# Reading a nanobody interface on the ribonuclease P protein

The target is the protein component of ribonuclease P from Acidaminococcus: MPRKNTYTQAHRVKAHEDFQKIHDKGQSVVDGYGVFYFLPSPHDHSQLGTAVGKKLGNAVLRNKIKRRMRETFRQHQYRLKKPVSIVWVARRRLAHAPFAMYETVFLRLAKKAGLL

The starting binder is a nanobody: QVQLVESGGGLVQAGGTLKLSCAASGSTSSILNMAWYRQAPGKQRELVASIFPEGVTHYADSVKGRFTISKDNAENTLYLRMNSLKPEDTAVYYCKAGTPEGSGSVHYWGQGTQVTVSS

Co-folded model of the target and the binder:
Amino acid sequence: MPRKNTYTQAHRVKAHEDFQKIHDKGQSVVDGYGVFYFLPSPHDHSQLGTAVGKKLGNAVLRNKIKRRMRETFRQHQYRLKKPVSIVWVARRRLAHAPFAMYETVFLRLAKKAGLL
Amino acid sequence: QVQLVESGGGLVQAGGTLKLSCAASGSTSSILNMAWYRQAPGKQRELVASIFPEGVTHYADSVKGRFTISKDNAENTLYLRMNSLKPEDTAVYYCKAGTPEGSGSVHYWGQGTQVTVSS
């Protein structure tokens, strides 16, 4: 079967109602670089919301971190066992990490969450 | 284990201000995220505001611009500053903390503090 490694507008956690549902009913896993908050997706595909706090840097840096998180999700979402909605919260160590570390963090958190 | 105790509720006139506190004790270094919820009579408990690692915050649309969530990590105390209060803000306000456990989370709740906004 062909791999699905796309990220479109439909792949985003956008509304307060969706975010609240993940927060209220979702599970979480953490490491030194980030946190996944997650629950089953209501769609046939996974979703990602990115959360990067203002304390991590200016808008340019925060947008760079978000782009890297989205790209990592785009490349690796096909590995997830079932469609899942994830909010990925960046910790300070991720802000200073090379792009290659984003893959490591994504997969490590996904494994901790039982999503692989 | 984590214990949460809310305080600072009370009766206030519309347009007024209150500051709620939630003191956390026990294994507080394991707390990952905290939030304020509220429950009005006859309604379901709803998320008001939450704070995540690195100070990432989220607010319900009904309170955005009026309420501010903050946390003092040294005192392990969560705050909710509520400005421009309206009668519809009347509710019991609950503090919630989430801690990681294995591949999941454990959630702790306080017993709540009553906020009553009179017109």

The site spans a helix carrying target residues H16, F19, H23 and D24, strands carrying S28, V30, V35, Y37 and V89, and a basic patch around R91 and R92. The nanobody meets it with its three CDR loops and part of its framework.

All structures and outcomes here are computed, not measured. Each variant is built on, and compared with, the best design so far, called the template. Numbering is sequential along each chain, not by an antibody scheme. "Position" always refers to the binder, and named residues such as H23 are the target's unless marked otherwise.

## 1. Positions 33, 53, 59 and 105

The first variant changes N to H at position 33, P to L at 53, Y to E at 59 and S to T at 105. The old residues respectively hydrogen-bond to Y37, pack on V89, graze H16 and hydrogen-bond to S28. Does predicted binding go up, go down or stay flat?

Up, and this becomes the template. Histidine keeps the Y37 bond and adds packing on H23, leucine reaches R91, glutamate still grazes H16, and threonine retains a bond to S28. Broader packing may explain the gain, though no mutation is isolated.

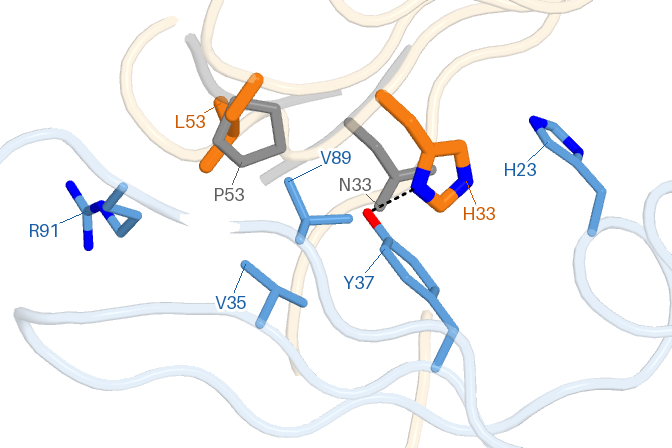
N to H at 33 and P to L at 53 near H23, Y37, V89 and R91, with old side chains gray, new ones orange and target residues blue. Each close-up shows one of several predicted models, with close polar atoms joined by dashes; only those that persist from model to model count as bonds in the text.

## 2. Positions 50, 53, 55 and 56

Take S to R at position 50, L to S at 53, G to N at 55 and V to L at 56. Serine brushes H23, leucine rests on R91, glycine skims G53 and K55, and valine lies against A51 and V52. Is the binder predicted to attach better?

No, much less well, and no reliable pose emerges. Arginine may be too bulky beside H23, while serine offers less surface for packing.

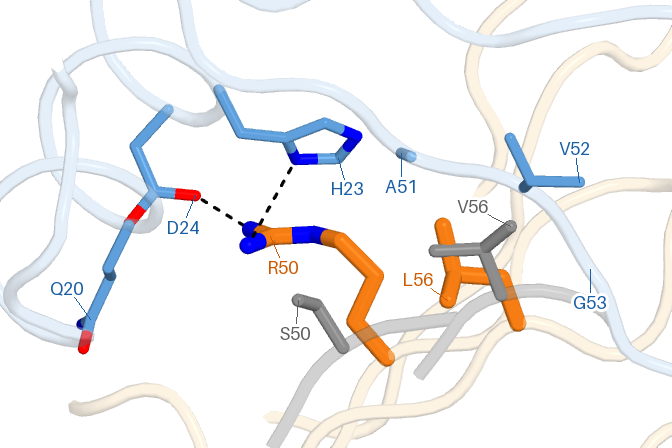
V to L at 56 and S to R at 50 near H23, D24, A51 and V52.

## 3. Positions 53 and 103

L to V at position 53 alters the R91 contact, and S to E at 103 replaces a residue bonded backbone to backbone with S28. Should the binder stick better?

No, predicted binding is worse. Valine touches V89 instead of R91, and glutamate lies against A113. Losing the strand-like pairing with S28 may contribute.

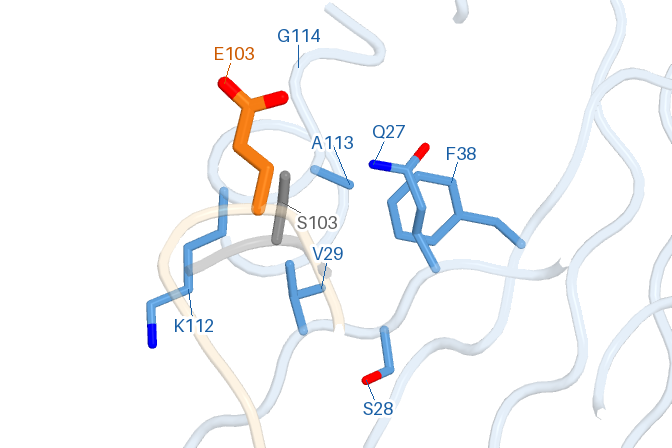
S to E at 103 near Q27, S28 and A113.

## 4. Positions 33 and 105

H to N at position 33 and T to S at 105 restore two starting residues. The histidine touches H23 and bonds to Y37, and the threonine bonds to S28. Which way does predicted binding move?

Sharply down, so at least one of these template residues matters. Asparagine keeps the packing but loses the Y37 bond. Yet the backbone at position 32 picks one up, and serine bonds well with S28, so the contacts hardly explain so large a drop.

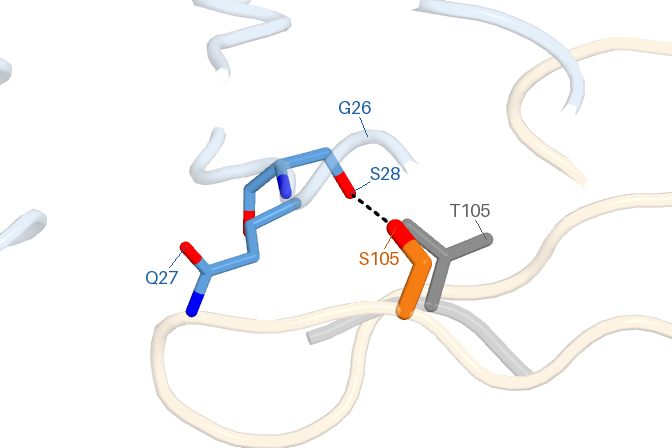
T to S at 105 near G26, Q27 and S28.

## 5. Positions 52, 53, 55 and 103

The mutations are F to W at position 52, L to G at 53, G to S at 55 and S to Y at 103. Phenylalanine lies against H23 and Y37, leucine against R91 and glycine near G53 and K55, while serine pairs with S28. Does modelled attachment improve?

No, it is far poorer, with no trustworthy pose. Tryptophan may overfill its space, and glycine at 53 leaves no side chain to pack.

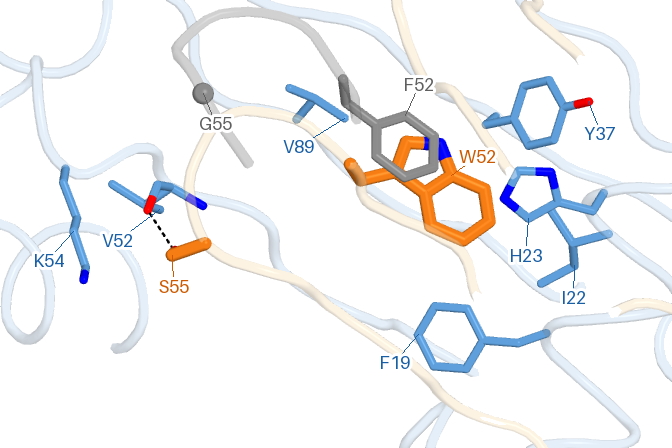
F to W at 52 and G to S at 55 near F19, H23, Y37 and K54.

## 6. Positions 32, 35, 103 and 104

Consider L to G at position 32, A to I at 35, S to G at 103 and G to V at 104. Leucine touches V30, alanine grazes H23, serine pairs with S28, and glycine skims Q27 and S28. Is a tighter hold expected?

No, predicted binding is much worse, and the binder cannot be placed confidently. Lost leucine packing or crowding at H23 could be responsible.

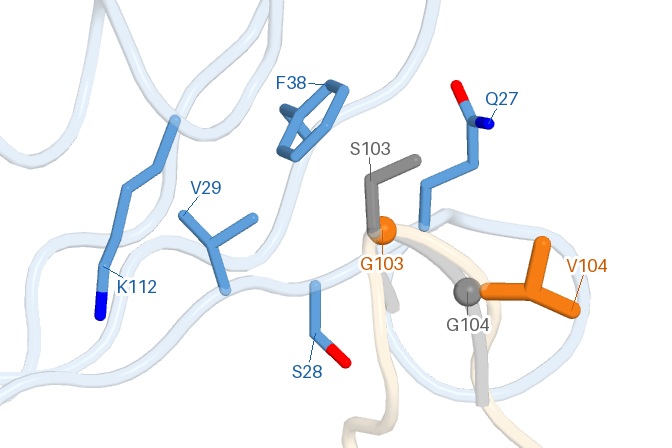
S to G at 103 and G to V at 104 near Q27 and S28.

## 7. Positions 33, 53, 58 and 103

This variant has H to N at position 33, L to P at 53, H to D at 58 and S to T at 103. The old residues respectively contact H23 and Y37, R91, H16 and F19, and S28. Up, down or flat in the prediction?

Far down. Asparagine bonds to H23 and Y37, and threonine shifts to Q27. Proline makes only glancing contacts, and aspartate keeps H16 but loses F19. Hydrogen bonds apparently cannot replace the lost packing.

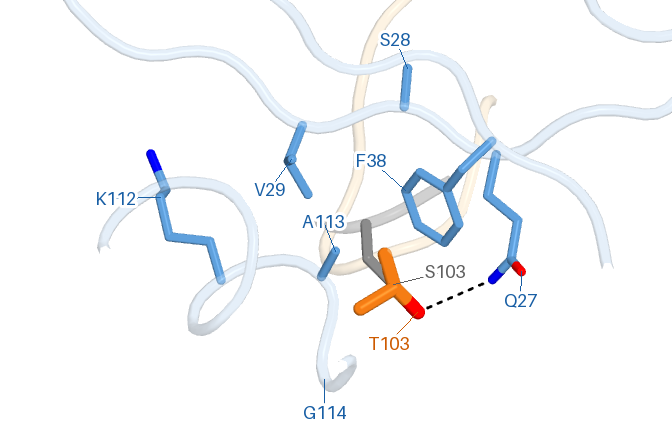
S to T at 103 near Q27, S28 and A113.

## 8. Positions 32, 50, 58 and 100

Next come L to I at position 32, S to V at 50, H to V at 58 and P to R at 100. Leucine and proline rest on V30, serine brushes H23, and histidine bonds to H16 and touches F19. Is attachment predicted to be better?

No, far weaker. Isoleucine barely engages, and valine at 50 packs on H23. Valine at 58 cannot supply the H16 bond, and arginine brings positive charge near K112. Both are plausible costs.

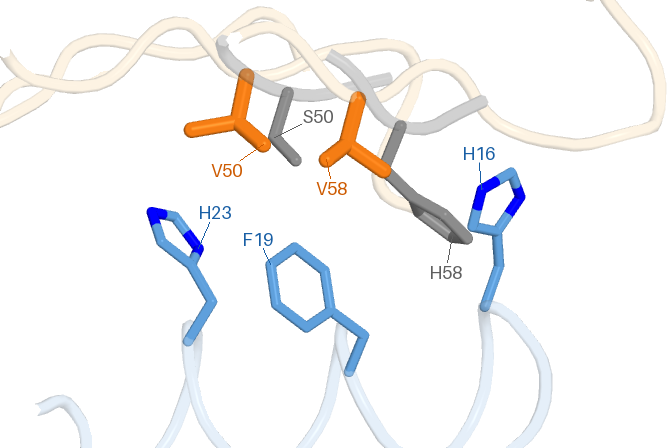
H to V at 58 and S to V at 50 near H16, F19 and H23.

## 9. Positions 50, 55, 103 and 104

Try S to K at position 50, G to Y at 55, S to A at 103 and G to S at 104. Position 103 pairs with S28, while the others lightly touch H23, G53 and K55, and Q27 and S28, respectively. Should this stick better?

No, predicted binding is far worse, without a dependable pose. As in variants 2 and 5, the glycine at 55 is gone, and the loop may need its flexibility. Lysine may also crowd H23.

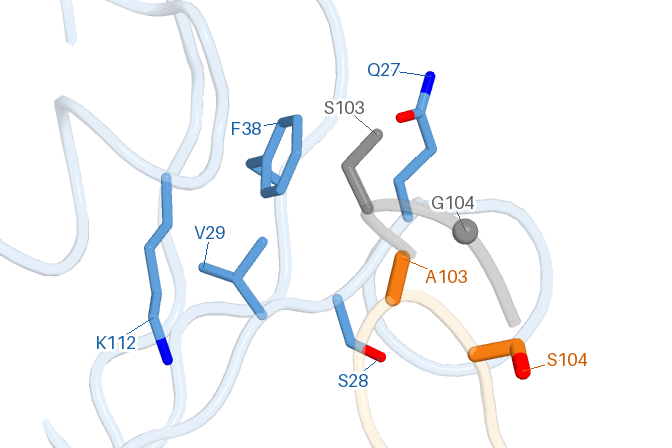
S to A at 103 and G to S at 104 near Q27 and S28.

## 10. Positions 58, 96, 100 and 104

The variant carries H to N at position 58, K to R at 96, P to K at 100 and G to S at 104. Histidine contacts H16 and F19, lysine bonds to the H23 backbone, proline touches V30, and glycine skims Q27 and S28. Where does computed binding go?

Down. Asparagine keeps the H16 bond, arginine forms a salt bridge with D24, lysine bonds to the S28 backbone, and serine makes no lasting contact. These new polar links may not repay the lost H23 and V30 contacts.

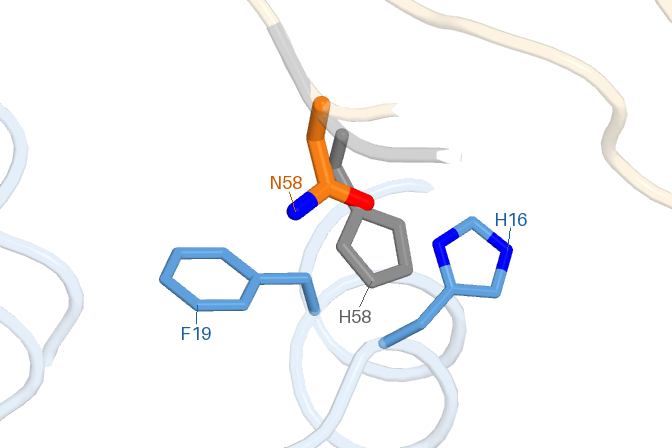
H to N at 58 near H16 and F19.

## 11. Positions 32, 35, 103 and 105

Here the mutations are L to T at position 32, A to E at 35, S to R at 103 and T to E at 105. Leucine touches V30, alanine grazes H23, and the other two bond to S28. Does the model attach this binder better?

No, much less well. Threonine bonds to Y37, the glutamates bond to H23 and S28, and arginine lies against A113 and G114. Framework positions 47 and 60 lose H16, perhaps because the longer side chains displace the binder.

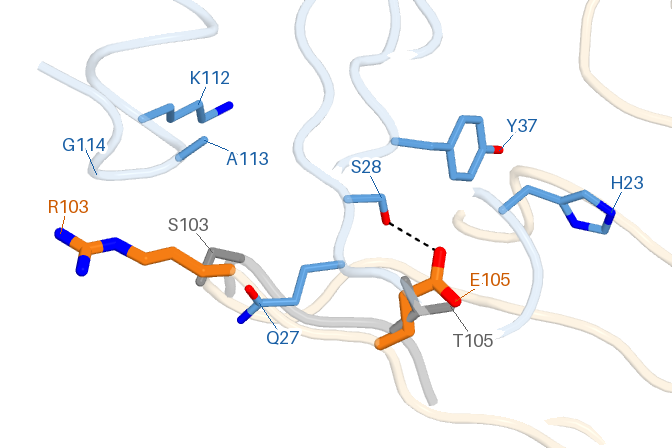
S to R at 103 and T to E at 105 near S28, A113 and G114.

## 12. Positions 32 and 104

L to I at position 32 changes a V30 contact, and G to T at 104 adds a side chain where glycine skims Q27 and S28. Is the binder expected to stick better?

Yes, predicted binding improves, giving a new template. Isoleucine packs on Y37 and bonds to it through its backbone, while threonine remains peripheral. Position 52 also gains F19, so better seating may be the reason. Isoleucine barely engages in variant 8, so context seems to matter.

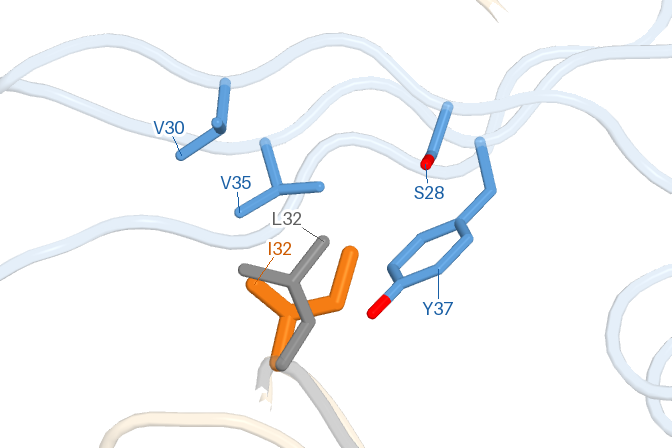
L to I at 32 near V30, V35 and Y37.

## 13. Positions 32, 54, 56 and 58

Now take I to L at position 32, E to Q at 54, V to Y at 56 and H to N at 58. Isoleucine contacts Y37, glutamate L56, R91 and R92, valine A51 and V52, and histidine H16 and F19. Is the prediction up, down or flat?

Flat, so the template stays. Leucine touches V30 and V35, glutamine bonds to R92 and the K54 and K55 backbone, tyrosine adds F19, and asparagine keeps the H16 bond. Gains and losses may cancel, but charge at 54 appears dispensable here.

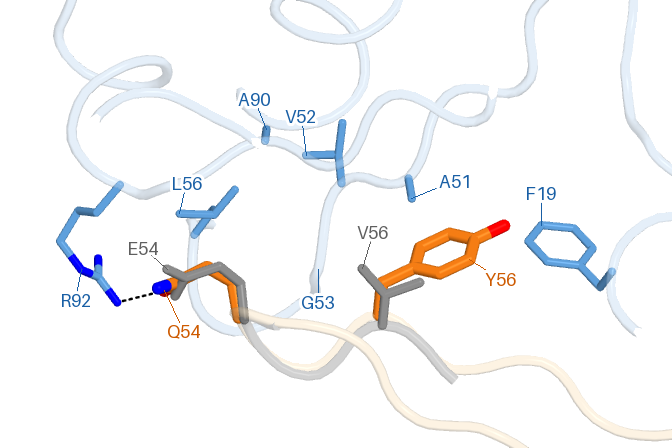
E to Q at 54 and V to Y at 56 near F19, A51, V52 and R92.

## 14. Positions 34, 35, 53 and 104

This variant makes M to L at position 34, A to S at 35, L to D at 53 and T to I at 104. The first two graze H23, leucine rests on R91, and threonine skims Q27 and S28. Is better attachment predicted?

No, it attaches less well in the model. Aspartate forms a salt bridge with R91, and the other new residues touch little or nothing. Positions 47, 50 and 96 lose their H23 contacts, which may outweigh the charge pair.

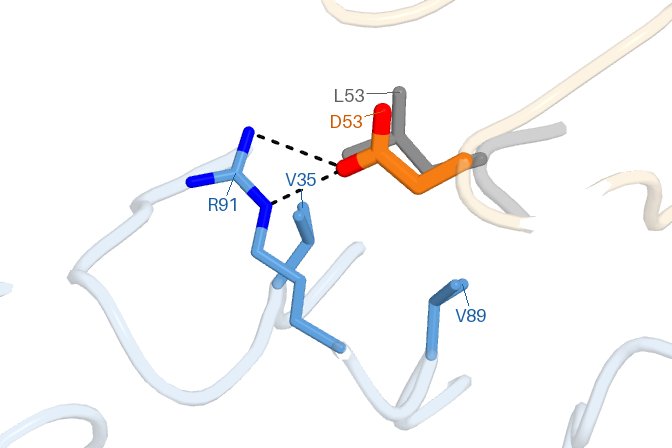
L to D at 53 near V35, V89 and R91.

## 15. Positions 32, 53, 56 and 104

Consider I to L at position 32, L to I at 53, V to F at 56 and T to Q at 104. The old residues respectively contact Y37, R91, A51 and V52, and, faintly, Q27 and S28. Should the binder hold on better?

Yes, predicted binding improves, and this becomes the template. Leucine covers V30 and V35, isoleucine spans V35, V89 and R91, phenylalanine adds F19, and glutamine packs on Q27. Position 33 also gains a bond to H23. Fuller coverage of the hydrophobic surface is a likely shared cause.

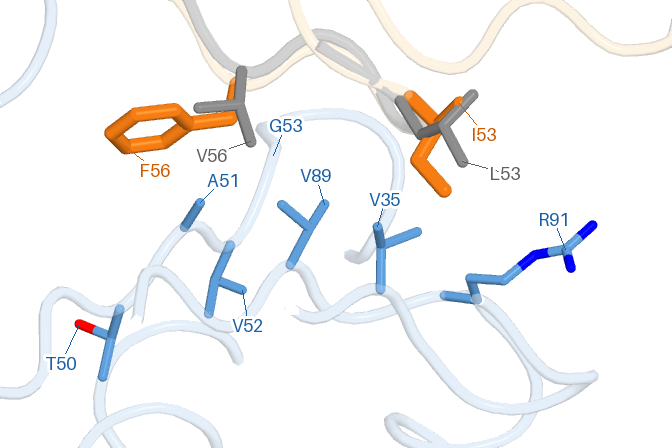
V to F at 56 and L to I at 53 near V35, A51, V52, V89 and R91.

## 16. Positions 52, 54, 56 and 96

The mutations are F to I at position 52, E to D at 54, F to M at 56 and K to L at 96. Both phenylalanines touch F19 and its surroundings, glutamate bonds to the K55 and R92 backbones, and lysine to that of H23. How does predicted binding respond?

It falls steeply, leaving no credible pose. Removing both rings probably undermines the packing, and aspartate may be too short to reach R92.

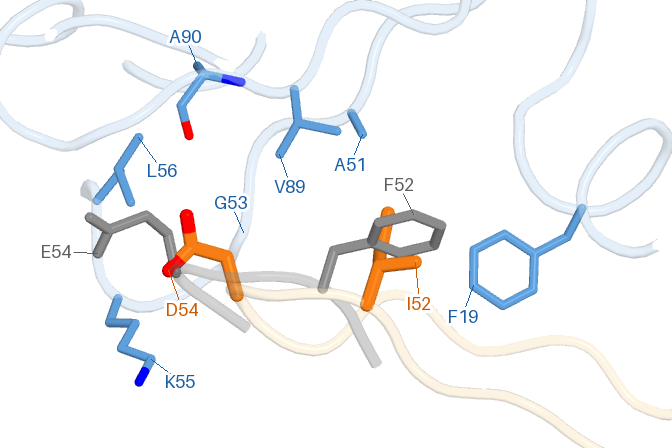
E to D at 54 and F to I at 52 near F19, K55, L56 and V89.

## 17. Positions 32, 55, 58 and 100

Try L to E at position 32, G to L at 55, H to R at 58 and P to A at 100. Leucine and proline touch V30, glycine skims G53 to K55, and histidine contacts H16 and F19. Does modelled attachment get better?

No, it is far worse, and the pose shifts. Glutamate forms a salt bridge with R91, alanine also meets R91, and leucine and arginine barely engage. Position 33 loses its bonds to H23 and Y37, suggesting that the new charge pair poorly replaces the earlier fit.

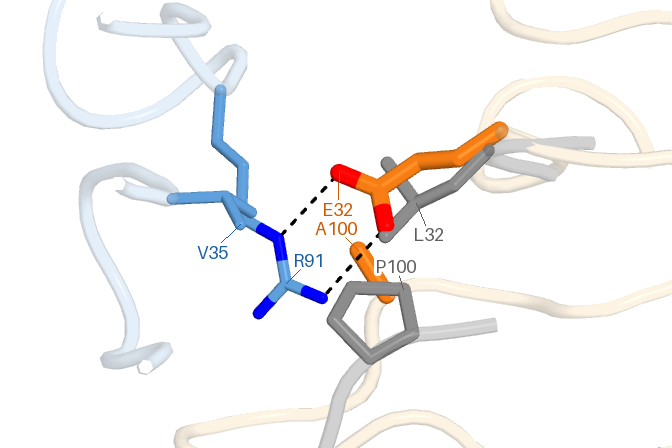
L to E at 32 and P to A at 100 near V35 and R91, with the old binder laid onto the new pose.

## 18. Positions 54 and 56

E to L at position 54 replaces a residue contacting K55, L56, R91 and R92. F to L at 56 replaces one lying against F19, A51 and V52. Is this expected to stick better?

No, predicted binding is far worse, with no convincing pose. Leucine's side chain cannot hydrogen-bond to R92, and its shape may suit position 56 poorly. The two effects cannot be separated.

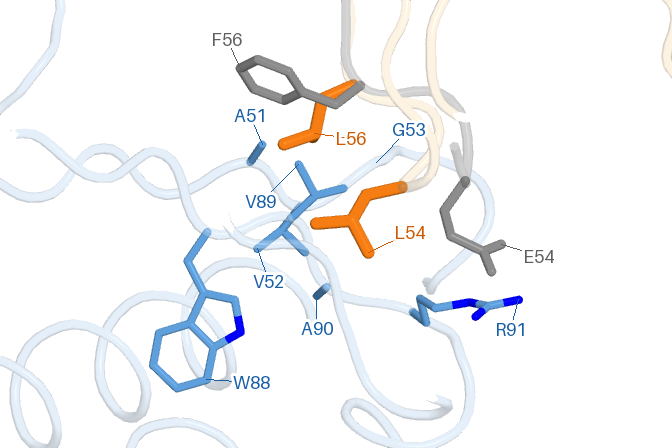
E to L at 54 and F to L at 56 near A51, V52 and R91, with the variant laid onto the template's pose.

## What this target wants

The best design overall is variant 15: QVQLVESGGGLVQAGGTLKLSCAASGSTSSILHMAWYRQAPGKQRELVASIFIEGFTHEADSVKGRFTISKDNAENTLYLRMNSLKPEDTAVYYCKAGTPEGSQTVHYWGQGTQVTVSS

It has a confidently modelled interface and is predicted to bind far better than the start. It carries N to H at position 33, P to I at 53, V to F at 56, Y to E at 59, G to Q at 104 and S to T at 105.

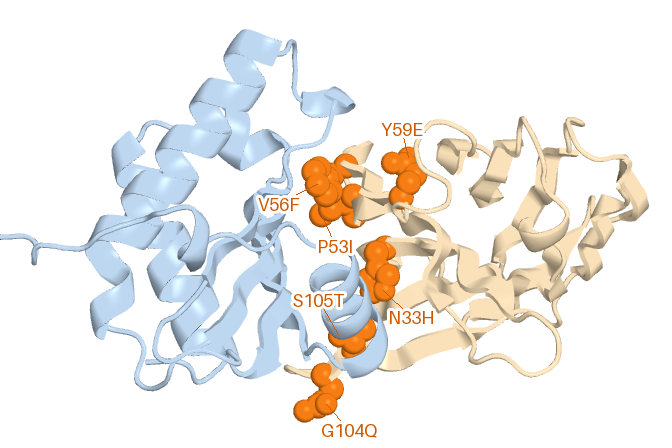
The final complex, with the target pale blue, the binder pale orange and side chains that differ from the start as orange spheres.

Since mutations always come in groups, individual preferences are inferences. The predictions favor a hydrophobic core: phenylalanine at positions 52 and 56 around F19, isoleucine at 53 against V35, V89 and R91, leucine or isoleucine at 32, and proline at 100 against V30.

Around that core, they favor well-placed hydrogen bonds: histidine at 33 for H23 and Y37, histidine or possibly asparagine at 58 for H16, glutamate or possibly glutamine at 54 for R92, and lysine at 96 for the H23 backbone. Serine at 103 and threonine at 105 hold the S28 strand, with glutamine at 104 against Q27. In the framework, the binder's L47 and Y37 engage the helix.

The predictions disfavor variants with long charged side chains at 35 or 50, positive charge near K112, or replacements for the glycine at 55 or the serine at 103. They also disfavor gaining a salt bridge at the cost of packing or the H23 contacts.